The target is a predicted transcriptional regulator from Coprococcus catus, possibly a single domain of it: MSERNSMTDRLQKAAAELFVLSFLMIEDSYPYQLVKDIKIMTHGLVEYSEAGLYPVISRLLNSGMISSYIITLESGRDRTYYRIEEDGKKRWRTLKDEYDKFIRISHLITERSED

The starting binder is: VNPAQAKEIARLLRRLGRLQKKARKADREHEEEREEALRIIRRFGFFSEEAERQIKKVRRKHRTLFFYERQISKVYDRLYEIAEEAAQ

A model of the two together, with the target as the first chain:
Amino acid sequence: MSERNSMTDRLQKAAAELFVLSFLMIEDSYPYQLVKDIKIMTHGLVEYSEAGLYPVISRLLNSGMISSYIITLESGRDRTYYRIEEDGKKRWRTLKDEYDKFIRISHLITERSED
Amino acid sequence: VNPAQAKEIARLLRRLGRLQKKARKADREHEEEREEALRIIRRFGFFSEEAERQIKKVRRKHRTLFFYERQISKVYDRLYEIAEEAAQ
Repeated sequence: MSERNSMTDRLQKAAAELFVLSFLMIEDSYPYQLVKDIKIMTHGLVEYSEAGLYPVISRLLNSGMISSYIITLESGRDRTYYRIEEDGKKRWRTLKDEYDKFIRISHLITERSED
Repeated sequence: VNPAQAKEIARLLRRLGRLQKKARKADREHEEEREEALRIIRRFGFFSEEAERQIKKVRRKHRTLFFYERQISKVYDRLYEIAEEAAQ
């Protein structure tokens, strides 16, 4: 099986933490909703699986950037929600600033006169 | 299950049905509001005043949904307690 090595794939993996935190800034959420939100917001150009987001969520949870709680749905089934904490909001700002700076730097190197 | 337990179970199941209807309505309204918020964010930007107003609406709808879900959880907890009592 060939490994995916595209720049797009690597950028999506690197951006997953920023994207997850960004949607948690809206409200507490759960993996299925996060996957759907990202797909909708990007018109399907960026797509994660729930399995692909769990490592990111796990790291954020273990570092105290987010917390979790359980809600019993109307069906009687349980759902785990994640909430961004204050440290997570600080992390989000740092990540956002770093990505914005990188985008500006890349434009400096690759900018065309007609853009 | 004794007659008093049977009466309480019947009352709890009727309450559960009513709460489930309210939770499903609140869930649909929350989802609709969230979808609208995503459209607003896409159009005006994540930190725009338009997005902030929509996010506040989403959070209100979500609190309503959580309220009914918490009440449903209490009904399930009581039903489980009765089942444990009846098994003794």

The site includes the target's helical residues Phe23, Met25, Ile26, Asp37, Met41 and Trp92, strand residues Ile71, Leu73 and Tyr81, and loop residues Glu27 and Glu74. The binder meets it with two helices and their connecting loop. All structures and binding outcomes here are model predictions, not measurements. Each trial mutates the parent sequence, meaning the best binder so far, and is compared with it.

What does R24Y do in helix 1?

Result: Predicted affinity decreases. Arg24 forms a salt bridge with the target's Glu74, whereas the uncharged tyrosine only grazes it, which may explain the loss. The parent sequence stays.

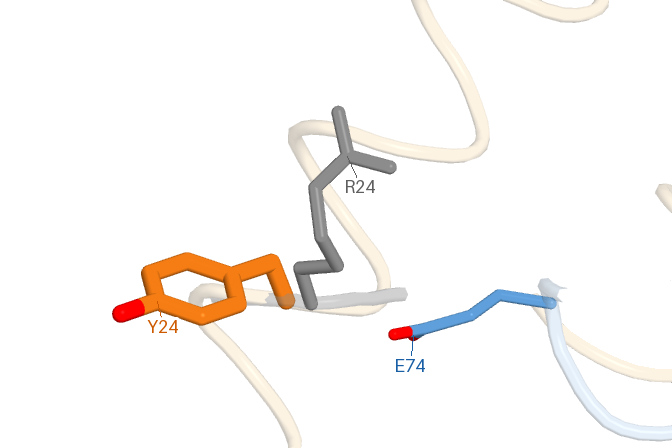
R24Y beside target Glu74, with the old side chain gray, the new one orange and target residues blue. These views use one predicted model apiece and draw its polar contacts as dashes; the text goes by what most predictions agree on, which may be fewer bonds.

What follows from F46S+E69T, in the loop and helix 2?

Result: The pair is predicted to be harmful and is dropped. Phe46 covers the target's Ser22, Met25 and Ile26, while the small, polar serine makes no lasting contact. Thr69 still touches the target's Ile71, so the lost ring is the likelier cause.

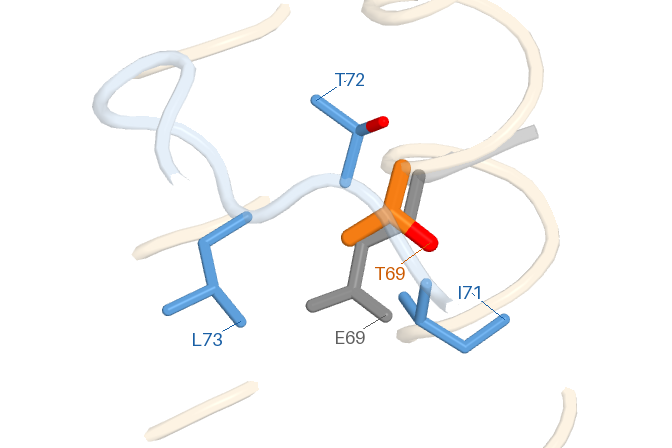
E69T near target Ile71, Thr72 and Leu73.

How does H62L+E69L fare in helix 2?

Result: Predicted affinity increases, and this becomes the parent sequence. Leu62 still rests on the target's Glu27 but loses the histidine's hydrogen bond to it and contact with target Tyr81. Leu69 trades the target's Ile71 for Leu73 and Glu74. Replacing a carboxylate beside hydrophobic strand residues plausibly helps, though neither mutation is tested alone.

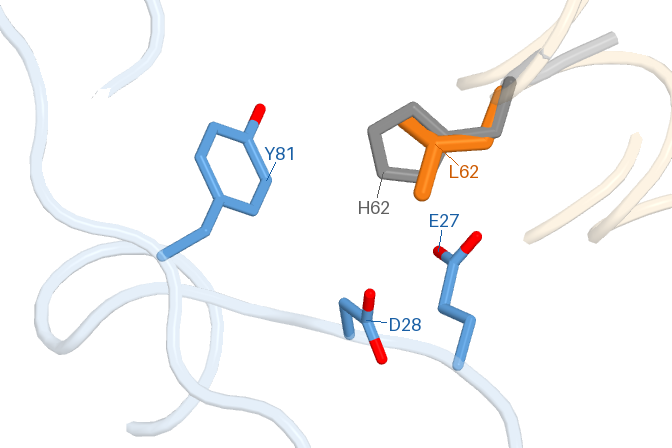
H62L with target Glu27, Asp28 and Tyr81.

What happens with R34H+R59Y, one mutation in each helix?

Result: The pair is predicted to be very harmful and is discarded. In the parent sequence, Arg34 forms salt bridges with the target's Glu27 and Asp37, and Arg59 hydrogen-bonds to the target backbone at Met25 and Ile26. Either loss could matter, but the variant cannot be placed reliably enough to read its contacts.

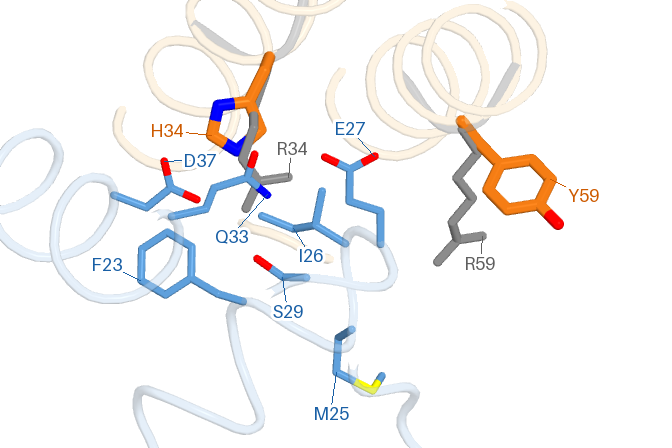
R34H+R59Y overlaid on the parent's pose, near target Met25, Ile26, Glu27 and Asp37.

What is the effect of H30N+Y80S, in helices 1 and 2?

Result: Predicted affinity decreases sharply, so the parent sequence stands. Asn30 loses the histidine's hydrogen bond and packing with the target's Glu27. Neither residue at binder position 80 holds a target contact, though removing the tyrosine might disturb the binder's own fold.

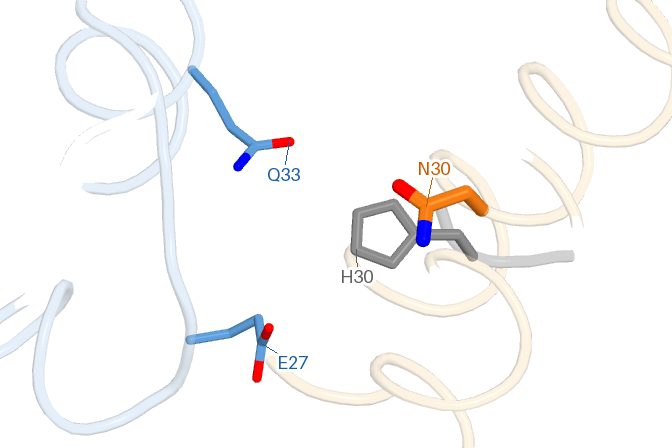
H30N near target Glu27 and Gln33.

What does R24I do in helix 1?

Result: This mutation is predicted to be harmless, but is not kept. In the current parent sequence Arg24 only brushes the target's Glu74, so little seems lost when isoleucine makes no contact. The arginine's value may depend on whether its salt bridge forms.

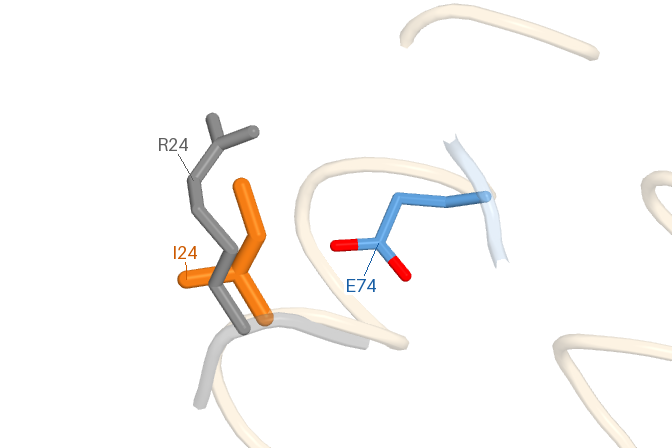
R24I beside target Glu74.

How does the binder respond to R34D+R70K, in helices 1 and 2?

Result: Predicted affinity decreases greatly, no dependable pose emerges, and the pair is rejected. Aspartate would put a negative charge where Arg34 pairs with the target's Glu27 and Asp37. That repulsion is a likelier cause than the conservative swap of Arg70, which has no lasting target contact.

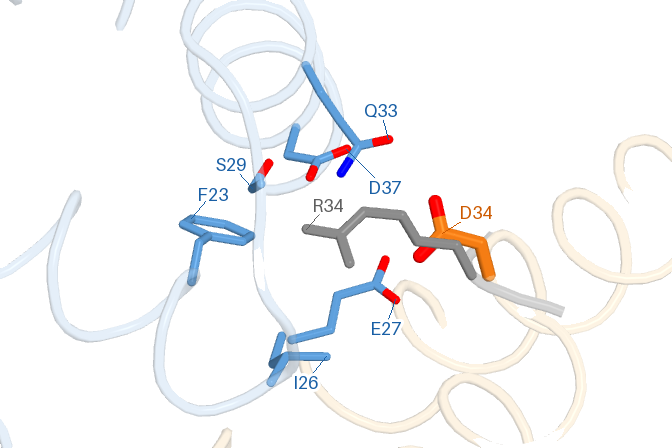
R34D overlaid on the parent's pose, near target Glu27, Gln33 and Asp37.

What comes of R42A+K74R, in helices 1 and 2?

Result: Predicted affinity is essentially unchanged, as is the parent sequence. Alanine gives up Arg42's hydrogen bond to the target's His43 and most of its packing on Met41, suggesting that these contacts are dispensable. Binder position 74 stays off the interface.

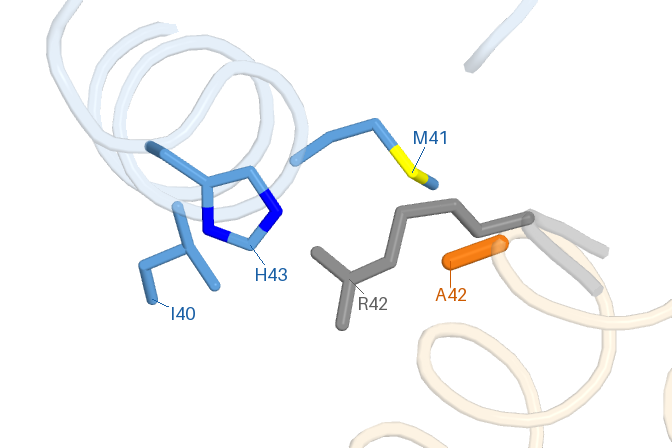
R42A with target Ile40, Met41 and His43.

What about E31D+F66L, in helices 1 and 2?

Result: The pair is predicted to be harmless and is not adopted. The shorter Asp31 loses the salt bridge to the target's Lys36. Leu66 covers the target's Tyr69, Ile71 and Tyr81 as phenylalanine does, so an aromatic ring appears optional there.

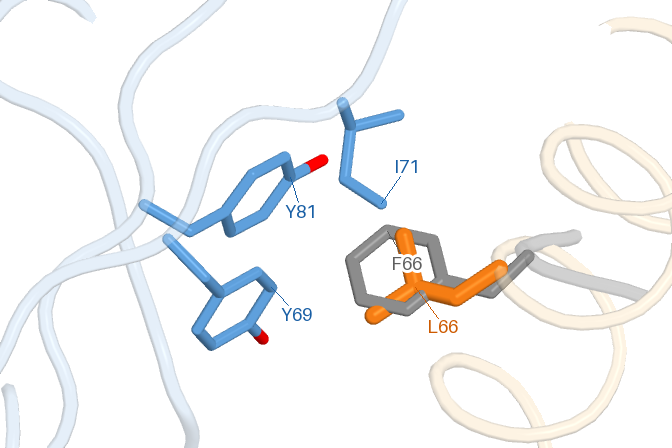
F66L with target Tyr69, Ile71 and Tyr81.

How does R34Q+I55M fare, in helices 1 and 2?

Result: A large decrease in affinity is predicted, and the parent sequence remains. Neutral glutamine cannot replace Arg34's salt bridges, and methionine alters the side chain lying on the target's Ile26. The charge loss is the stronger suspect, but the pose is too uncertain to tell.

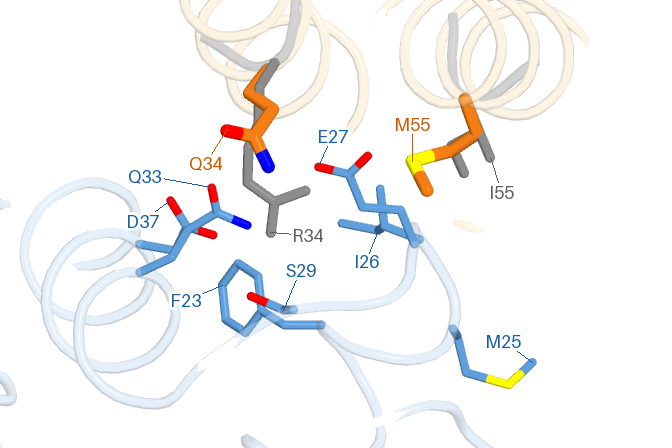
R34Q+I55M overlaid on the parent's pose, near target Ile26, Glu27 and Asp37.

What does L38F+I55K do, in helices 1 and 2?

Result: The pair is predicted to be helpful and is carried forward. Phe38 keeps the leucine's contacts with the target's Phe23, Asp37 and Met41 and also reaches Ile40. Lys55 still lies against the target's Ile26, presumably through its hydrocarbon stem. The larger ring may fill this mostly hydrophobic patch better, though the two effects cannot be separated.

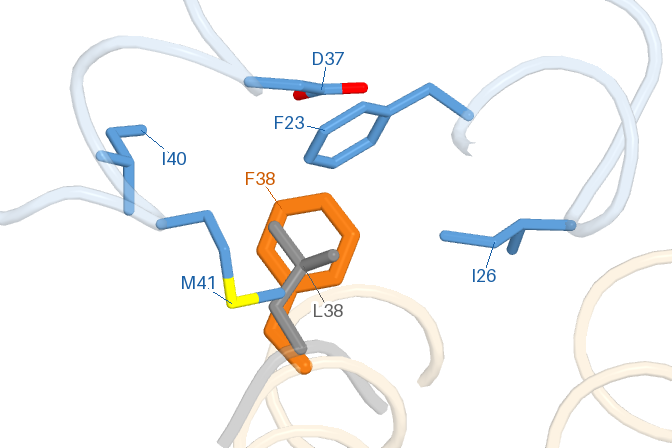
L38F with target Phe23, Ile26, Asp37, Ile40 and Met41.

What happens with R34K alone, in helix 1?

Result: Predicted affinity holds steady, and the parent sequence keeps its arginine. Lysine preserves both salt bridges, to the target's Glu27 and Asp37, and hydrogen-bonds to Gln33. A positive charge on a long side chain seems to be what counts.

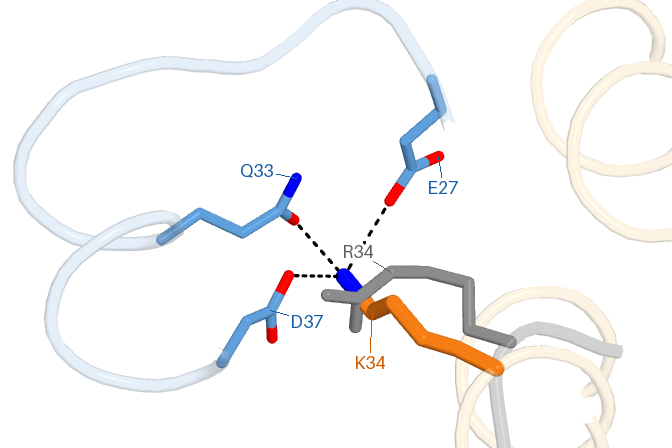
R34K with target Glu27, Gln33 and Asp37.

What follows from R34L+K55W, in helices 1 and 2?

Result: These mutations are predicted to be severely harmful and are dropped, with no trustworthy pose to inspect. Leucine offers no charge to the target's Glu27 and Asp37, and tryptophan may crowd its Ile26. Every variant lacking a strong base at binder position 34 has fared this way, although each carries a second mutation.

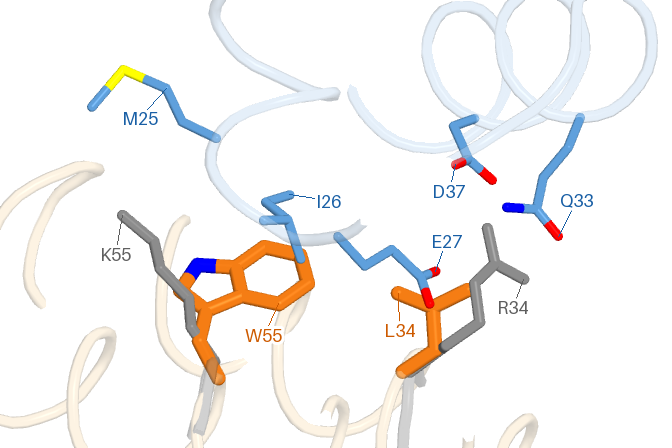
R34L+K55W overlaid on the parent's pose, near target Ile26, Glu27 and Asp37.

What is the effect of F47L, in the loop?

Result: Predicted affinity increases, and Leu47 joins the parent sequence. Like phenylalanine, it sits against the target's Trp92, while the binder's neighboring Phe46 gains contacts with target Met25 and Trp92. The smaller side chain may let the loop settle more closely.

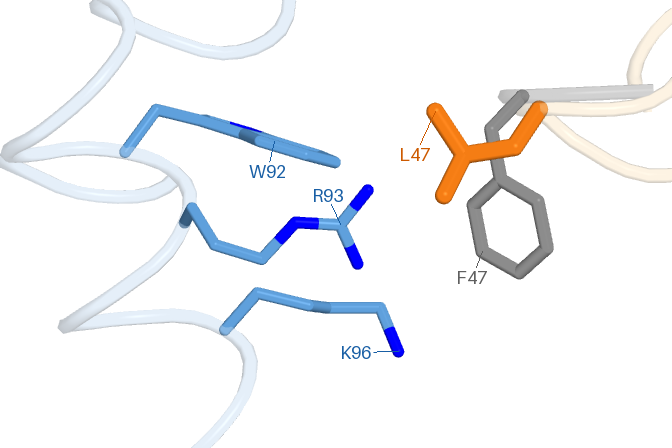
F47L with target Trp92, Arg93 and Lys96.

How does H30N+F66M fare, in helices 1 and 2?

Result: The model predicts a decrease in affinity, so neither is kept. Asn30 retains the hydrogen bond to the target's Glu27 this time, and Met66 still covers target Tyr69, Ile71 and Tyr81. The contacts do not clearly explain the loss, though both pairs containing H30N are predicted to be harmful.

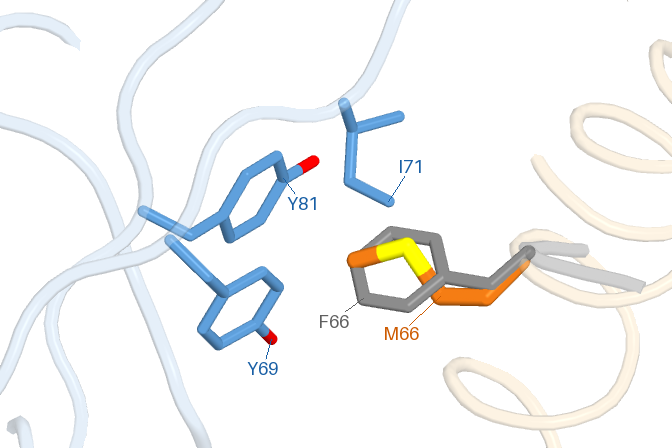
F66M with target Tyr69, Ile71 and Tyr81.

What does A37V do in helix 1?

Result: It is predicted to be harmless and is left out. Valine reaches the target's Ile26, which alanine does not, but the added contact brings no evident gain.

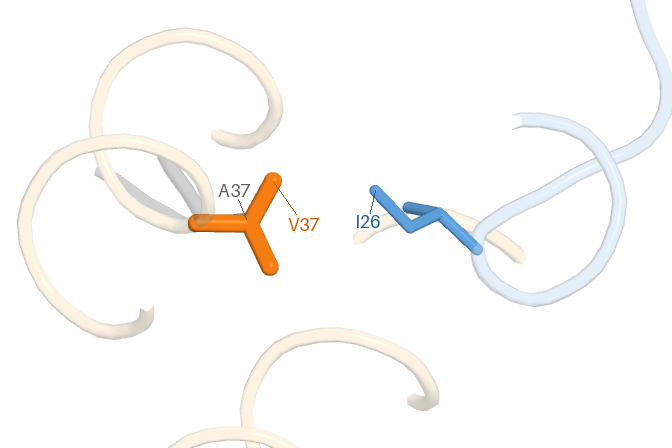
A37V beside target Ile26.

And A37V+F44H, both in helix 1?

Result: Predicted affinity stays about level, and the parent sequence is retained. Val37 again touches the target's Ile26, while neither phenylalanine nor histidine at binder position 44 engages the target.

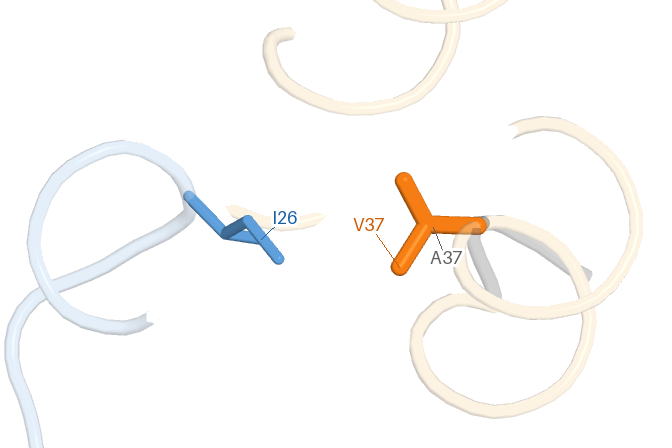
A37V, from the double mutant, beside target Ile26.

What comes of D27R+E35L in helix 1?

Result: No real change in affinity is predicted, and the pair is set aside. Leu35 gains contact with the target's Ile40, and Arg27 forms a salt bridge with target Glu74. However, the binder's Arg24 loses its own bridge to Glu74, and Arg27 lies near the target's like-charged Arg79, so gains and losses may cancel.

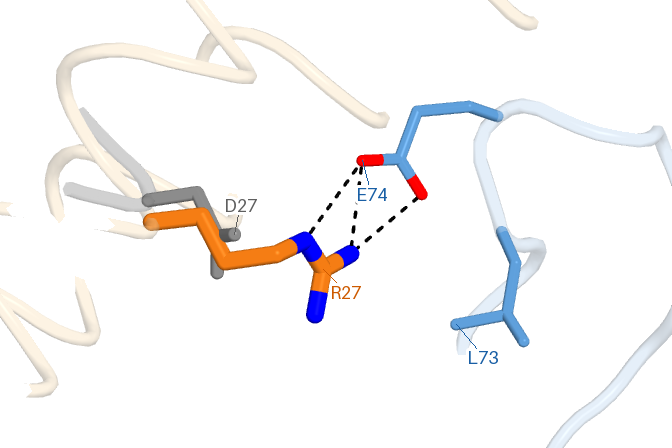
D27R with target Leu73 and Glu74.

What does L13R do in helix 1?

Result: The mutation is predicted to be harmless and is not retained. Neither side chain makes lasting contact with the target, which probably explains the indifference.

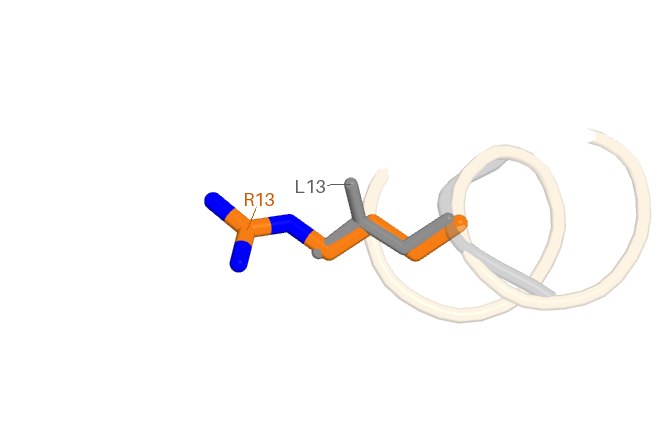
L13R, with no target residue close enough to be drawn.

The best design carries L38F+F47L+I55K+H62L+E69L, with a confidently modelled interface and much higher predicted affinity than the starting binder: VNPAQAKEIARLLRRLGRLQKKARKADREHEEEREEAFRIIRRFGFLSEEAERQKKKVRRKLRTLFFYLRQISKVYDRLYEIAEEAAQ

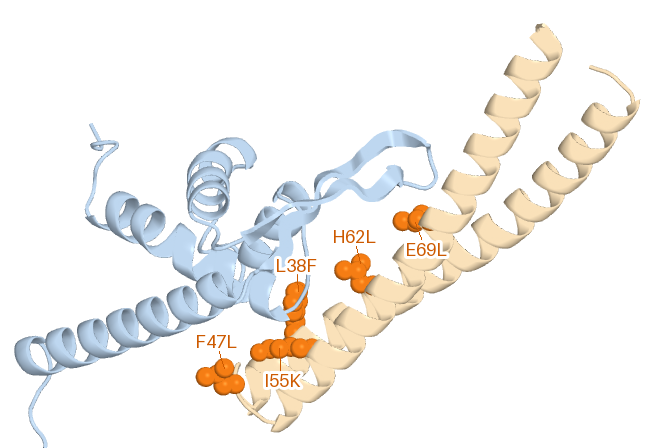
The final complex, with the target pale blue, the binder pale orange and side chains that differ from the start as orange spheres.

The predictions favor a binder with arginine or lysine at position 34, pairing with the target's Glu27 and Asp37, and hydrophobic packing around it. That means Phe38 on the target's Phe23 and Met41, Phe46 and Leu47 over its Met25, Ile26 and Trp92, phenylalanine or leucine at 66 on its Tyr69, Ile71 and Tyr81, and Leu69 by its Leu73. Leu62 and Lys55 suit their places too, though each arrives with a partner mutation. The binder's His30 and Arg59, which hydrogen-bond to the target's Glu27 and backbone respectively, seem worth keeping.

The predictions argue against a neutral or acidic residue at binder position 34, serine at 46 and asparagine at 30, all judged from paired mutations, and against tyrosine at 24. Extra contacts from positions 27, 35 and 37 bring no predicted gain.